# Reading an antibody interface with the ParE toxin

The starting design is an antibody Fv modelled against ParE, the toxin of a type II parDE toxin-antitoxin system from Algoriphagus. VH CDR-H2 and VL CDR-L3 sit along a helix near the target's N-terminus, VH CDR-H3 lies against its strands, and VL CDR-L1 reaches a second helix.

Target sequence: MNHQVLLKPEAEIDLREIFEWYDGKMLGLGDKFLEDFYSKINQVKNFPHSYQVHYKKFRFAFLTKFPVSIHFVIEERRVAVLGIFPTAGNPANWS

Starting design: VH: EVQLVQSGAEVKKPGASVKVSCKASGYTFTDYMMHWVRQAPGQGLEWIGGIIIESGKTKYRQKFQGRVTMTADTSTSTVYMELSSLRSEDTAVYYCARTIPNLDPYYHVEALEVWGQGTLVTVSS VL: DVQVTQSPSSLSASVGDRVTITCRSSQSEYLQFLNVPASWYLHKPGKAPQLLIYENSNRASGVPDRFSGSGSGTDFTLTISSLQPEDFATYYCMQRLVFAHTFGQGTKVEIK

Structure prediction before any mutation:
């Protein structure tokens, strides 16, 4: 049974900020980022347990084309996306 | 009782700025998001943006990006919305609105449950 | 930004009638797997909007059970099962979209 994907408000803002950053580099690049995000989120929705637990309950999935990770937890039949981060450096230094 | 009390009506000239306050009471201020919505004469409701009080993160509708700033003062439980470079089209009633209570550590309901009384901002030359 | 379109834009109905209002967004297909919750508001002139339905189908506190919401994806419906005199108002949906929360244009419900 597929899990429901939920984004925390912080993760929705992360997604918007990354989209705008890429689209600001080149018009249309934000849309390509969203396509990559969508493809990965669908894989996570269908096979969330295939992603290793790294710290406590946290799991992450890397986008295929962009250096961005999706940070999530699994709770019952829900995939809760807690943040979306560029992979350059540690989370404390991400912009 | 949960209340949102907004600052009074403002009259501004084109090009000026306005800062509307929204003082919250009756609940734990940092547990919720606050949003701003306006209604221009003869128009529907328009979402302007929102702020996550705990983190200070904001999201603005693109048409307001660069002209709007939302801030929160946790010591006074007050949210502010500042709109700059005012135009006559910015004449509207501005509402602050608080979300449904957050009872889930992983998901926040953003429906707007509690509304302020509204602040009329008139922009005229 | 994504548009949210309500239908119809206005309607007239009698007390006791069943009223249905729809709300559809133009959200791109690659965002369809994200949770896109809808909420519904009643708005009367001179008053602040009132929340009726949140997260697609949950009634807000104090809202009569004649109000119900349904739908998923980008298509949502508000139903008033038996229209009352106090239900004349303009109704708005708001969809929680990734890049902006967006209200529909509104549906004015007039009581005959």
């Amino acid at each position: 049974m597929n899990h429901q994907v939920l984004l925390k408000p912080e993760a929705e803002i992360d997604l918007r900020e990354i989209f705008e950053w890429y689209d600001g580099k080149m018009l249309g690049l934000g849309d390509k980022f969203l396509e990559d995000f969508y493809s990965k989120i669908n894989q996570v929705k269908n096979f969330p347990h295939s992603y290793q637990v790294h710290y406590k309950k946290f799991r992450f999935a890397f986008l295929t084309k962009f250096p961005v990770s999706i940070h999530f937890v699994i709770e019952e039949r829900r995939v809760a996306v807690l943040g979306i981060f560029p992979t350059a450096g540690n989370p404390a230094n991400w912009s | 009782e949960v209340q949102l009390v907004q600052s009074g009506a403002e009259v501004k000239k084109p090009g000026a700025s306005v800062k509307v306050s929204c003082k919250a009471s009756g609940y734990t201020f940092t547990d919720y998001m606050m949003h701003w919505v306006r209604q221009a004469p003869g128009q529907g409701l328009e979402w302007i943006g929102g702020i996550i009080i705990e983190s200070g993160k904001t999201k603005y509708r693109q048409k307001f990006q660069g002209r709007v700033t939302m801030t929160a003062d946790t010591s006074t439980s007050t949210v502010y919305m500042e709109l700059s470079s005012l135009r006559s089209e910015d004449t509207a009633v501005y509402y602050c609105a608080r979300t449904i209570p957050n009872l889930d550590p992983y998901y926040h309901v953003e429906a707007l449950e509690v509304w302020g009384q509204g602040t009329l901002v008139t922009v005229s030359s | 930004d994504v548009q949210v379109t309500q239908s119809p834009s206005s309607l007239s109905a009698s007390v006791g009638d069943r009223v249905t209002i729809t709300c559809r967004s133009s959200q791109s297909e690659y965002l369809q797997f994200l949770n896109v919750p809808a909420s519904w508001y009643l708005h009367k002139p001179g008053k602040a909007p009132q929340l009726l339905i949140y997260e697609n189908s949950n009634r807000a506190s104090g809202v009569p059970d004649r109000f119900s919401g349904s739908g998923s994806g980008t298509d949502f419906t508000l139903t008033i099962s038996s229209l009352q005199p106090e239900d004349f108002a303009t109704y708005y949906c708001m969809q929680r979209l990734v890049f902006a929360h967006t209200f529909g244009q509104g549906t004015k419900v007039e009581i005959k």

All structures and mutation effects here come from computational prediction, not measurement. Each step is compared with the parent sequence, meaning the best design up to that point. Numbering runs sequentially along each chain. Binder residues are marked VH or VL, and unmarked residues belong to the target.

## 1. VH Asp104→Asn

Q: What is the predicted binding consequence of VH Asp104→Asn?

A: Decline. This CDR-H3 aspartate forms a salt bridge with target Arg78. Losing the charge may explain the result, but the variant cannot be placed reliably, so its contacts are unknown.

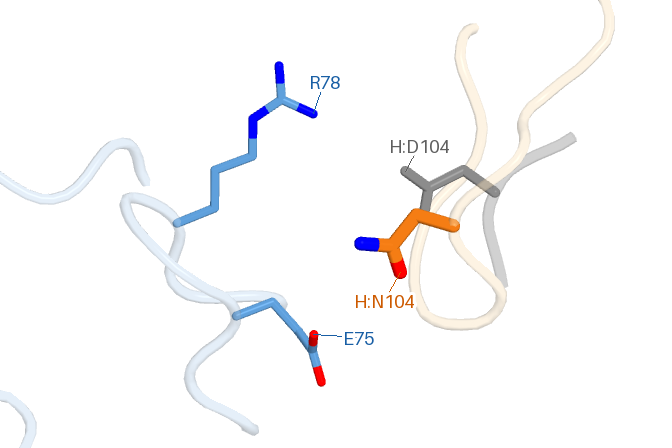
VH Asp104→Asn beside Glu75 and Arg78, with the old side chain gray, the new one orange and target residues blue. In every panel, a dashed line is a polar contact in that particular model; the discussion ignores those that don't recur across predictions.

## 2. VH Tyr106→Ile

Q: Would ordering VH Tyr106→Ile give me a better predicted binder?

A: No, a worse one. Tyrosine lies across strand residues Val73, Glu75, Ala80 and Leu82 and hydrogen-bonds to Glu75. Isoleucine keeps only the packing against Glu75 and Ala80, probably because it is too short to span the patch.

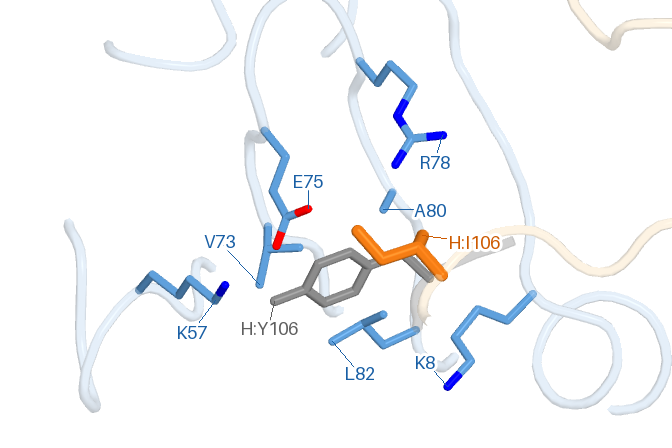
VH Tyr106→Ile with target Val73, Glu75, Ala80 and Leu82.

## 3. VL Phe33→Met

Q: Is predicted binding lost with VL Phe33→Met?

A: No, it's preserved. Phenylalanine rests against helix residues Tyr38, Asn42 and Lys45. Methionine trades Lys45 for Ile41, suggesting that a flexible hydrophobic chain serves about as well. As with every tie, the parent sequence stays unchanged.

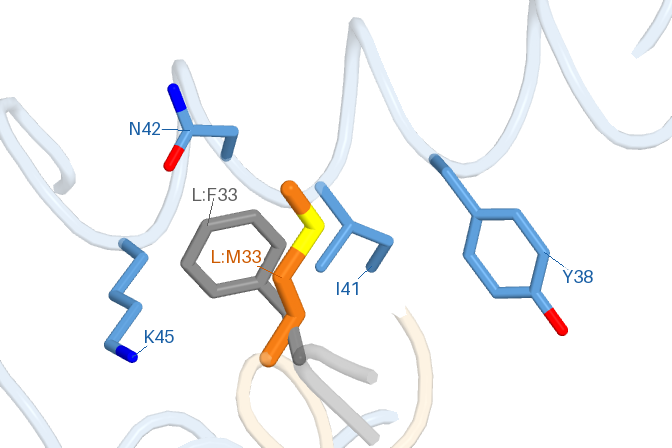
VL Phe33→Met with target Tyr38, Ile41, Asn42 and Lys45.

## 4. VH Tyr106→Ser

Q: What verdict describes the computed effect of VH Tyr106→Ser on binding?

A: Decline. Tyrosine covers the strand patch around Val73 and Leu82, while the serine variant has no dependable placement. Together with isoleucine, this suggests that smaller side chains cannot replace the ring.

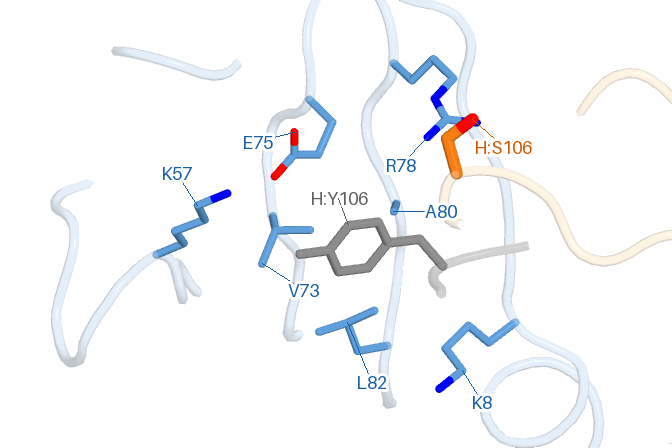
VH Tyr106→Ser, overlaid on the parent's pose, with target Val73, Glu75, Ala80 and Leu82.

## 5. VL Glu29→Val and VL Val98→Lys

Q: Should I expect a better binder from VL Glu29→Val with VL Val98→Lys?

A: No, an equivalent one. VL position 29 loses its faint contact with Tyr38. VL Val98 only grazes Glu12 and Leu15, whereas lysine meets Phe19 and forms a salt bridge with Asp31. VL Arg96 also gains packing against Glu12. The contacts do not explain why these additions bring no net gain.

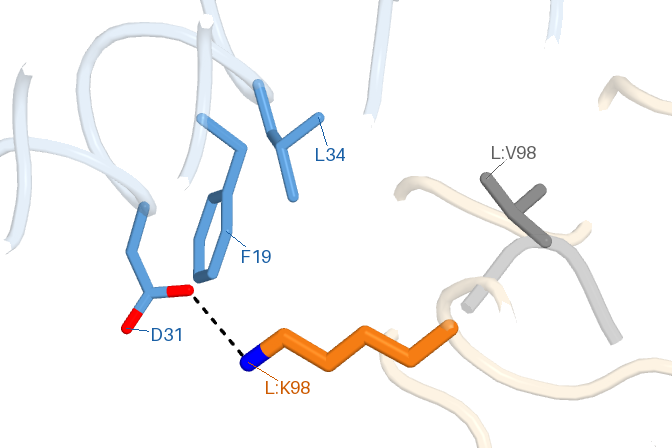
VL Val98→Lys, with the old binder overlaid on the new pose, beside target Phe19, Asp31 and Leu34.

## 6. VL Tyr30→Phe

Q: Is modelled binding lost with VL Tyr30→Phe?

A: No, it's preserved. Both rings sit against target Leu34 and Tyr38, so the hydroxyl appears dispensable.

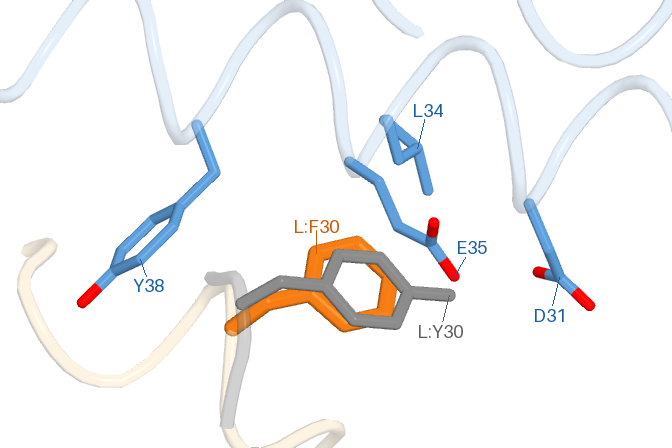
VL Tyr30→Phe with target Asp31, Leu34, Glu35 and Tyr38.

## 7. VL Leu34→Tyr

Q: What binding change is predicted for VL Leu34→Tyr?

A: None. Leucine contacts Leu7, and tyrosine adds Tyr38, while VH Lys57 slips off Ile13. The site seems to accommodate a larger side chain without rewarding it.

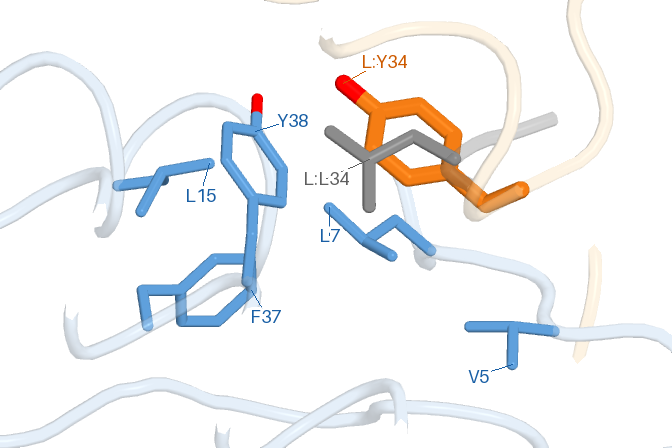
VL Leu34→Tyr with target Val5, Leu7 and Tyr38.

## 8. VL Phe99→Asp

Q: Would ordering VL Phe99→Asp give me a better predicted binder?

A: No, a far worse one. This CDR-L3 ring nestles among Leu15, Arg16, Phe19 and Leu34 of the target. The variant's placement is uncertain, but a short, charged side chain plausibly suits this largely hydrophobic patch poorly.

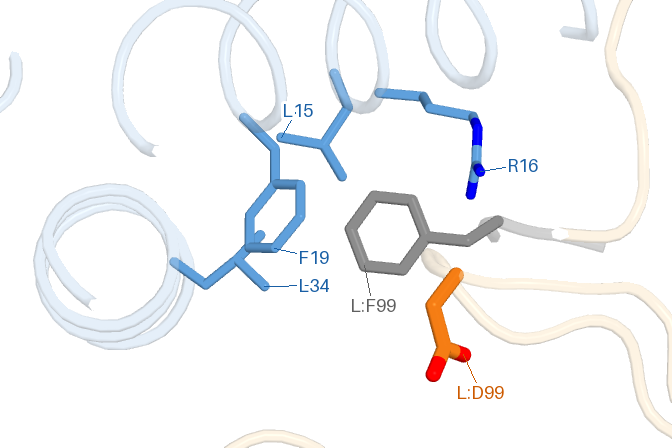
VL Phe99→Asp with target Leu15, Arg16, Phe19 and Leu34.

## 9. VH Pro105→Ala

Q: Is predicted binding lost with VH Pro105→Ala?

A: Yes, it declines. Proline only brushes Lys8, and alanine makes no consistent contact, so the contacts explain little. Proline's rigidity may help shape CDR-H3 for its aromatic neighbours.

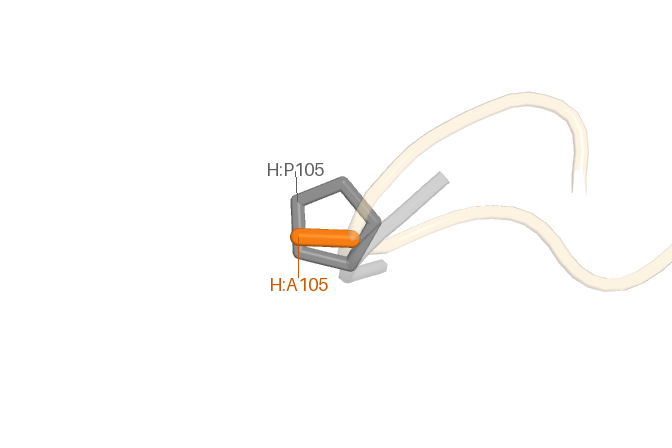
VH Pro105→Ala, with no target residue close enough to draw.

## 10. VH Lys57→Arg

Q: What verdict describes the computed effect of VH Lys57→Arg on binding?

A: Improvement. This CDR-H2 lysine lies against Ile13 and pairs with Asp14. Arginine keeps both contacts and adds salt bridges to Glu10 and Glu17. Its broad guanidinium group probably suits this acidic helix face better. The mutation enters the parent sequence.

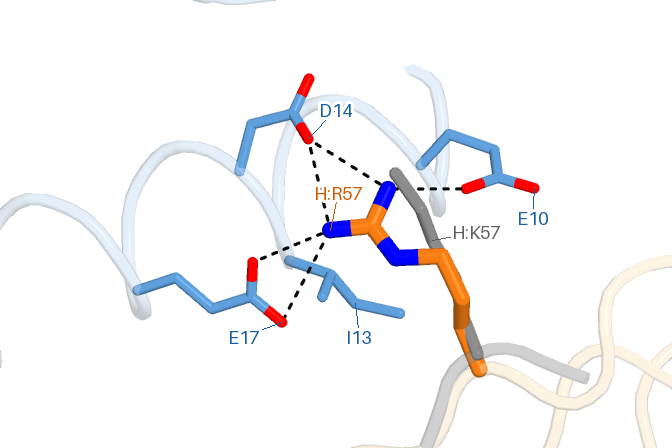
VH Lys57→Arg with target Glu10, Ile13, Asp14 and Glu17.

## 11. VL Phe99→Val

Q: Should I expect a better binder from VL Phe99→Val?

A: No, a worse one. The ring's packing against target Leu15, Arg16, Phe19 and Leu34 disappears, leaving backbone hydrogen bonds to Arg16 from the valine and VH Tyr60. Hydrophobicity alone seems insufficient without phenylalanine's size and shape.

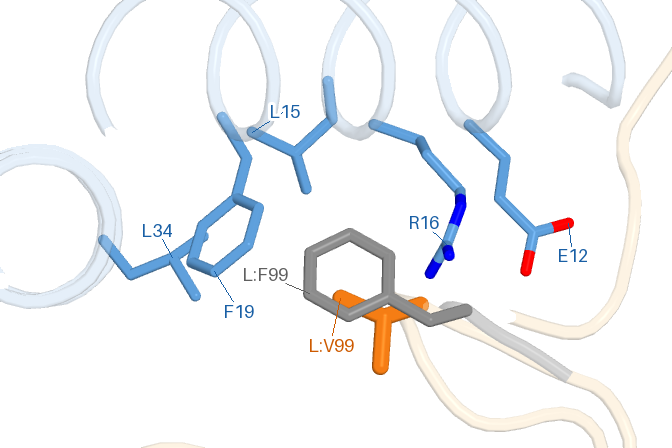
VL Phe99→Val with target Leu15, Arg16, Phe19 and Leu34.

## 12. VH Tyr107→Phe

Q: Is modelled binding lost with VH Tyr107→Phe?

A: No, it's gained. Tyrosine contacts Leu6, while phenylalanine also reaches Glu75, Arg78, Val79 and Ala80. Removing the hydroxyl may let the ring settle closer to the strands. VH Asp104 loses its salt bridge to Arg78, so that pairing appears nonessential in this setting. The mutation is carried forward.

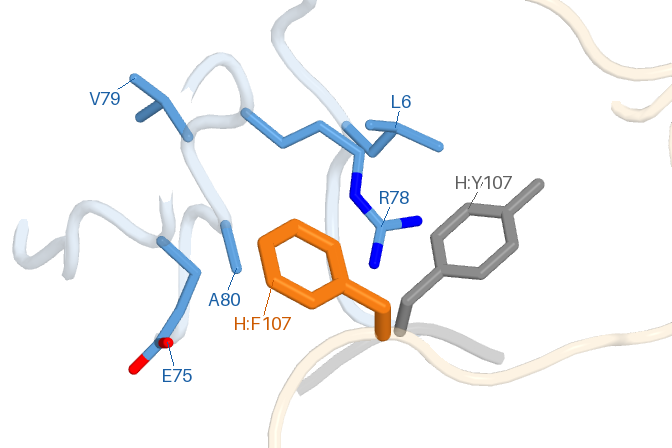
VH Tyr107→Phe with target Leu6, Glu75, Arg78, Val79 and Ala80.

## 13. VL Leu31→Gln

Q: What is the predicted binding consequence of VL Leu31→Gln?

A: None. Leucine has no stable target contact, and glutamine merely skims Tyr38. VL Leu34 picks up Ile41 without evident benefit.

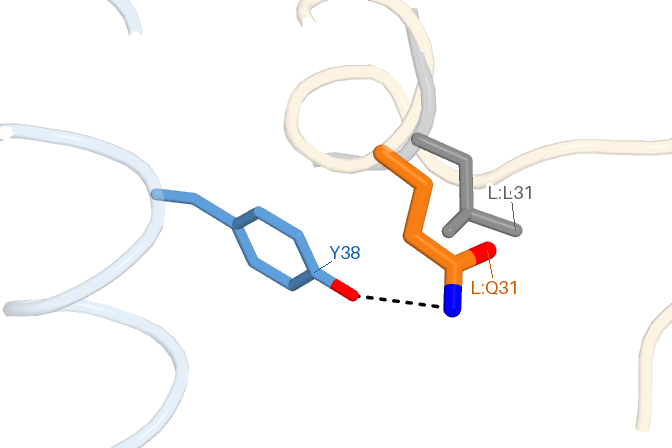
VL Leu31→Gln with target Tyr38.

## 14. VH Tyr106→Arg and VL Phe99→Leu

Q: Would ordering VH Tyr106→Arg with VL Phe99→Leu give me a better predicted binder?

A: No, a far worse one. Arginine exchanges tyrosine's packing against Val73, Glu75 and Leu82 for a salt bridge to Glu75. Leucine holds Arg16 through packing and a backbone hydrogen bond but gives up target Leu15, Phe19 and Leu34.

Elsewhere, VH Phe107 trades Leu6 and Glu75 for Lys8 and Leu82, and VH Met33 leaves Pro9. Lost aromatic packing is a likely cause, though neither mutation's share can be isolated.

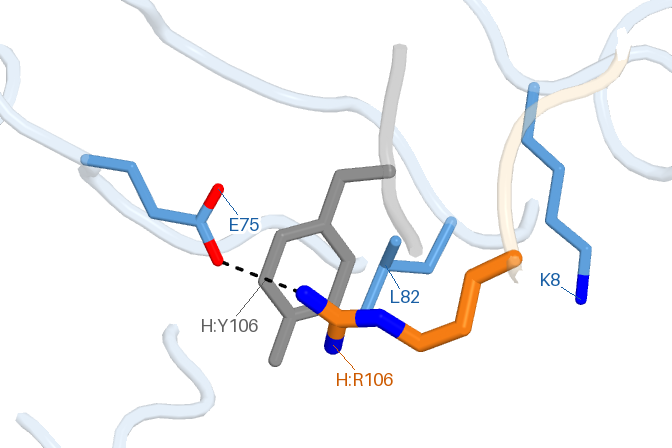
VH Tyr106→Arg, with the old binder overlaid on the new pose, beside target Lys8, Glu75 and Leu82.

## 15. VL Asn35→Thr and VL Pro37→Leu

Q: Is predicted binding lost with VL Asn35→Thr plus VL Pro37→Leu?

A: No, it's gained. Threonine preserves asparagine's packing against Gln4 and Leu6 and its hydrogen bonds to the Val5 backbone. Leucine rests against Leu6, which proline hardly reaches. Fuller coverage of this strand may explain the gain, but neither mutation is tested alone. Both join the parent sequence.

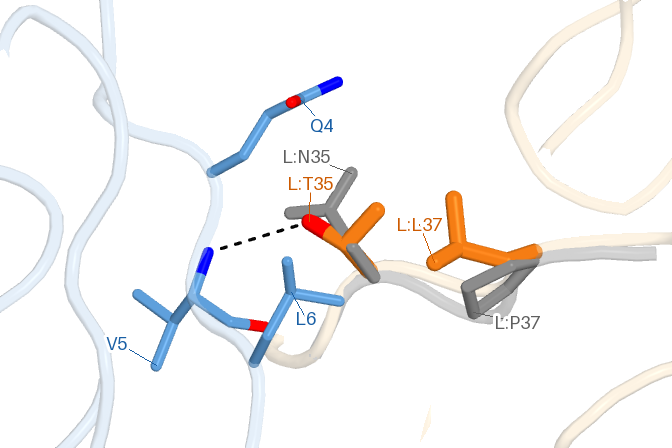
VL Asn35→Thr and VL Pro37→Leu with target Gln4, Val5 and Leu6.

## 16. VH Ile52→Met and VL Leu34→Asn

Q: What verdict describes the computed binding effect of VH Ile52→Met with VL Leu34→Asn?

A: Decline. The drop is large. Methionine keeps isoleucine's contacts with Pro9 and Glu10 but loses Ile13. Leucine's packing against Val5, Leu7 and Tyr38 gives way to asparagine's glancing contact with Val5, Leu6 and Leu7. VL Phe33 also shifts from Asn42 to Phe37 and Ile41. Both mutated sites lose hydrophobic contact, so either or both could be responsible.

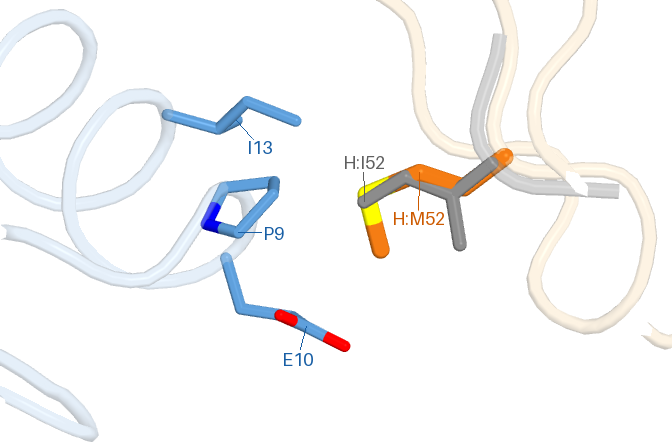
VH Ile52→Met with target Pro9, Glu10 and Ile13.

## 17. VL Leu31→Gln

Q: Should I expect a better binder from VL Leu31→Gln on the current parent sequence?

A: No, an equivalent one. Neither side chain engages the target consistently, although VL Tyr30 gains contact with target Leu34. As in step 13, the position looks peripheral.

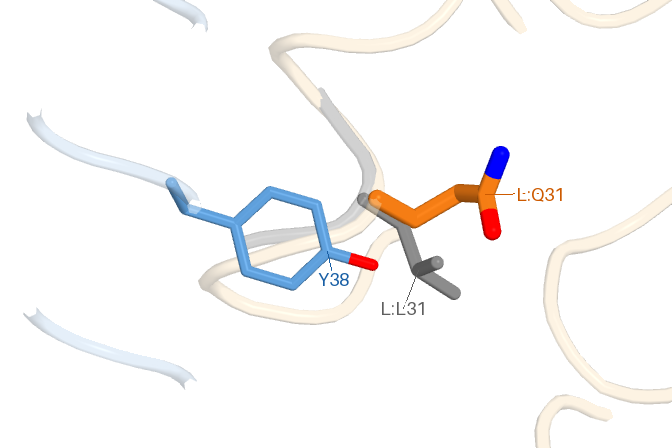
VL Leu31→Gln with target Tyr38.

## 18. VL Leu97→Phe

Q: Is modelled binding lost with VL Leu97→Phe?

A: No, it's preserved. Both side chains only graze Glu12, so the ring apparently finds nothing more to grip.

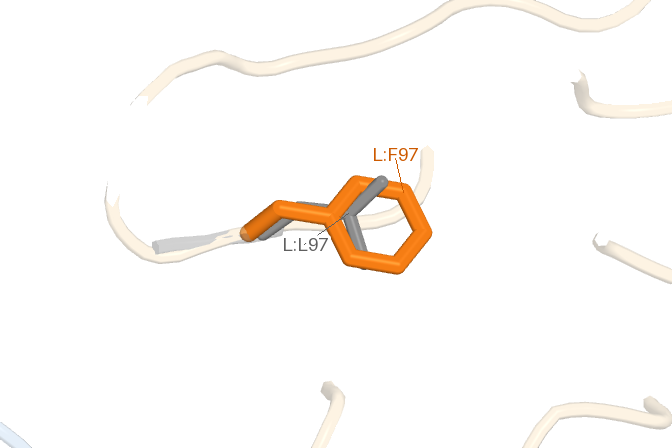
VL Leu97→Phe, with no target residue close enough to draw.

## What this target wants from a binder

The best design overall carries VH Lys57→Arg, VH Tyr107→Phe, VL Asn35→Thr and VL Pro37→Leu. It is predicted to bind far better than the start, with a confidently modelled interface.

Final design: VH: EVQLVQSGAEVKKPGASVKVSCKASGYTFTDYMMHWVRQAPGQGLEWIGGIIIESGRTKYRQKFQGRVTMTADTSTSTVYMELSSLRSEDTAVYYCARTIPNLDPYFHVEALEVWGQGTLVTVSS VL: DVQVTQSPSSLSASVGDRVTITCRSSQSEYLQFLTVLASWYLHKPGKAPQLLIYENSNRASGVPDRFSGSGSGTDFTLTISSLQPEDFATYYCMQRLVFAHTFGQGTKVEIK

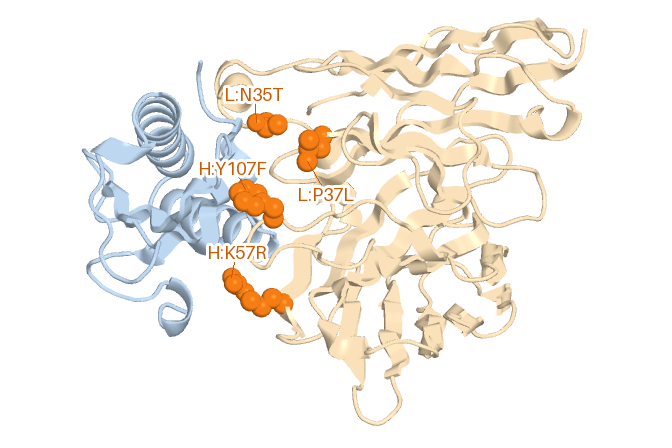
The final complex, with the target pale blue, the binder pale orange and side chains that differ from the start as orange spheres.

The predictions favor aromatic rings on the main packing surfaces: VL Phe99 against target Leu15, Arg16 and Leu34, and VH Tyr106 and VH Phe107 across the strands. On the acidic helix face around Asp14 and Glu17, they prefer arginine to lysine at VH position 57.

They also favor hydrophobic packing from VH Ile52 near Ile13 and from VL Leu34 on the first strand, where VL Thr35 bonds to the backbone and VL Leu37 covers Leu6. That evidence comes from paired mutations. VH Lys59 and VL Arg96 form salt bridges with Glu12 in both the starting and final designs, but neither is varied.

The predictions argue against smaller or charged replacements for VH Tyr106 and VL Phe99, against VH Pro105→Ala and, at least in the starting design, against VH Asp104→Asn. VL positions 30, 31, 33 and 97 tolerate the substitutions tried, with no predicted gain.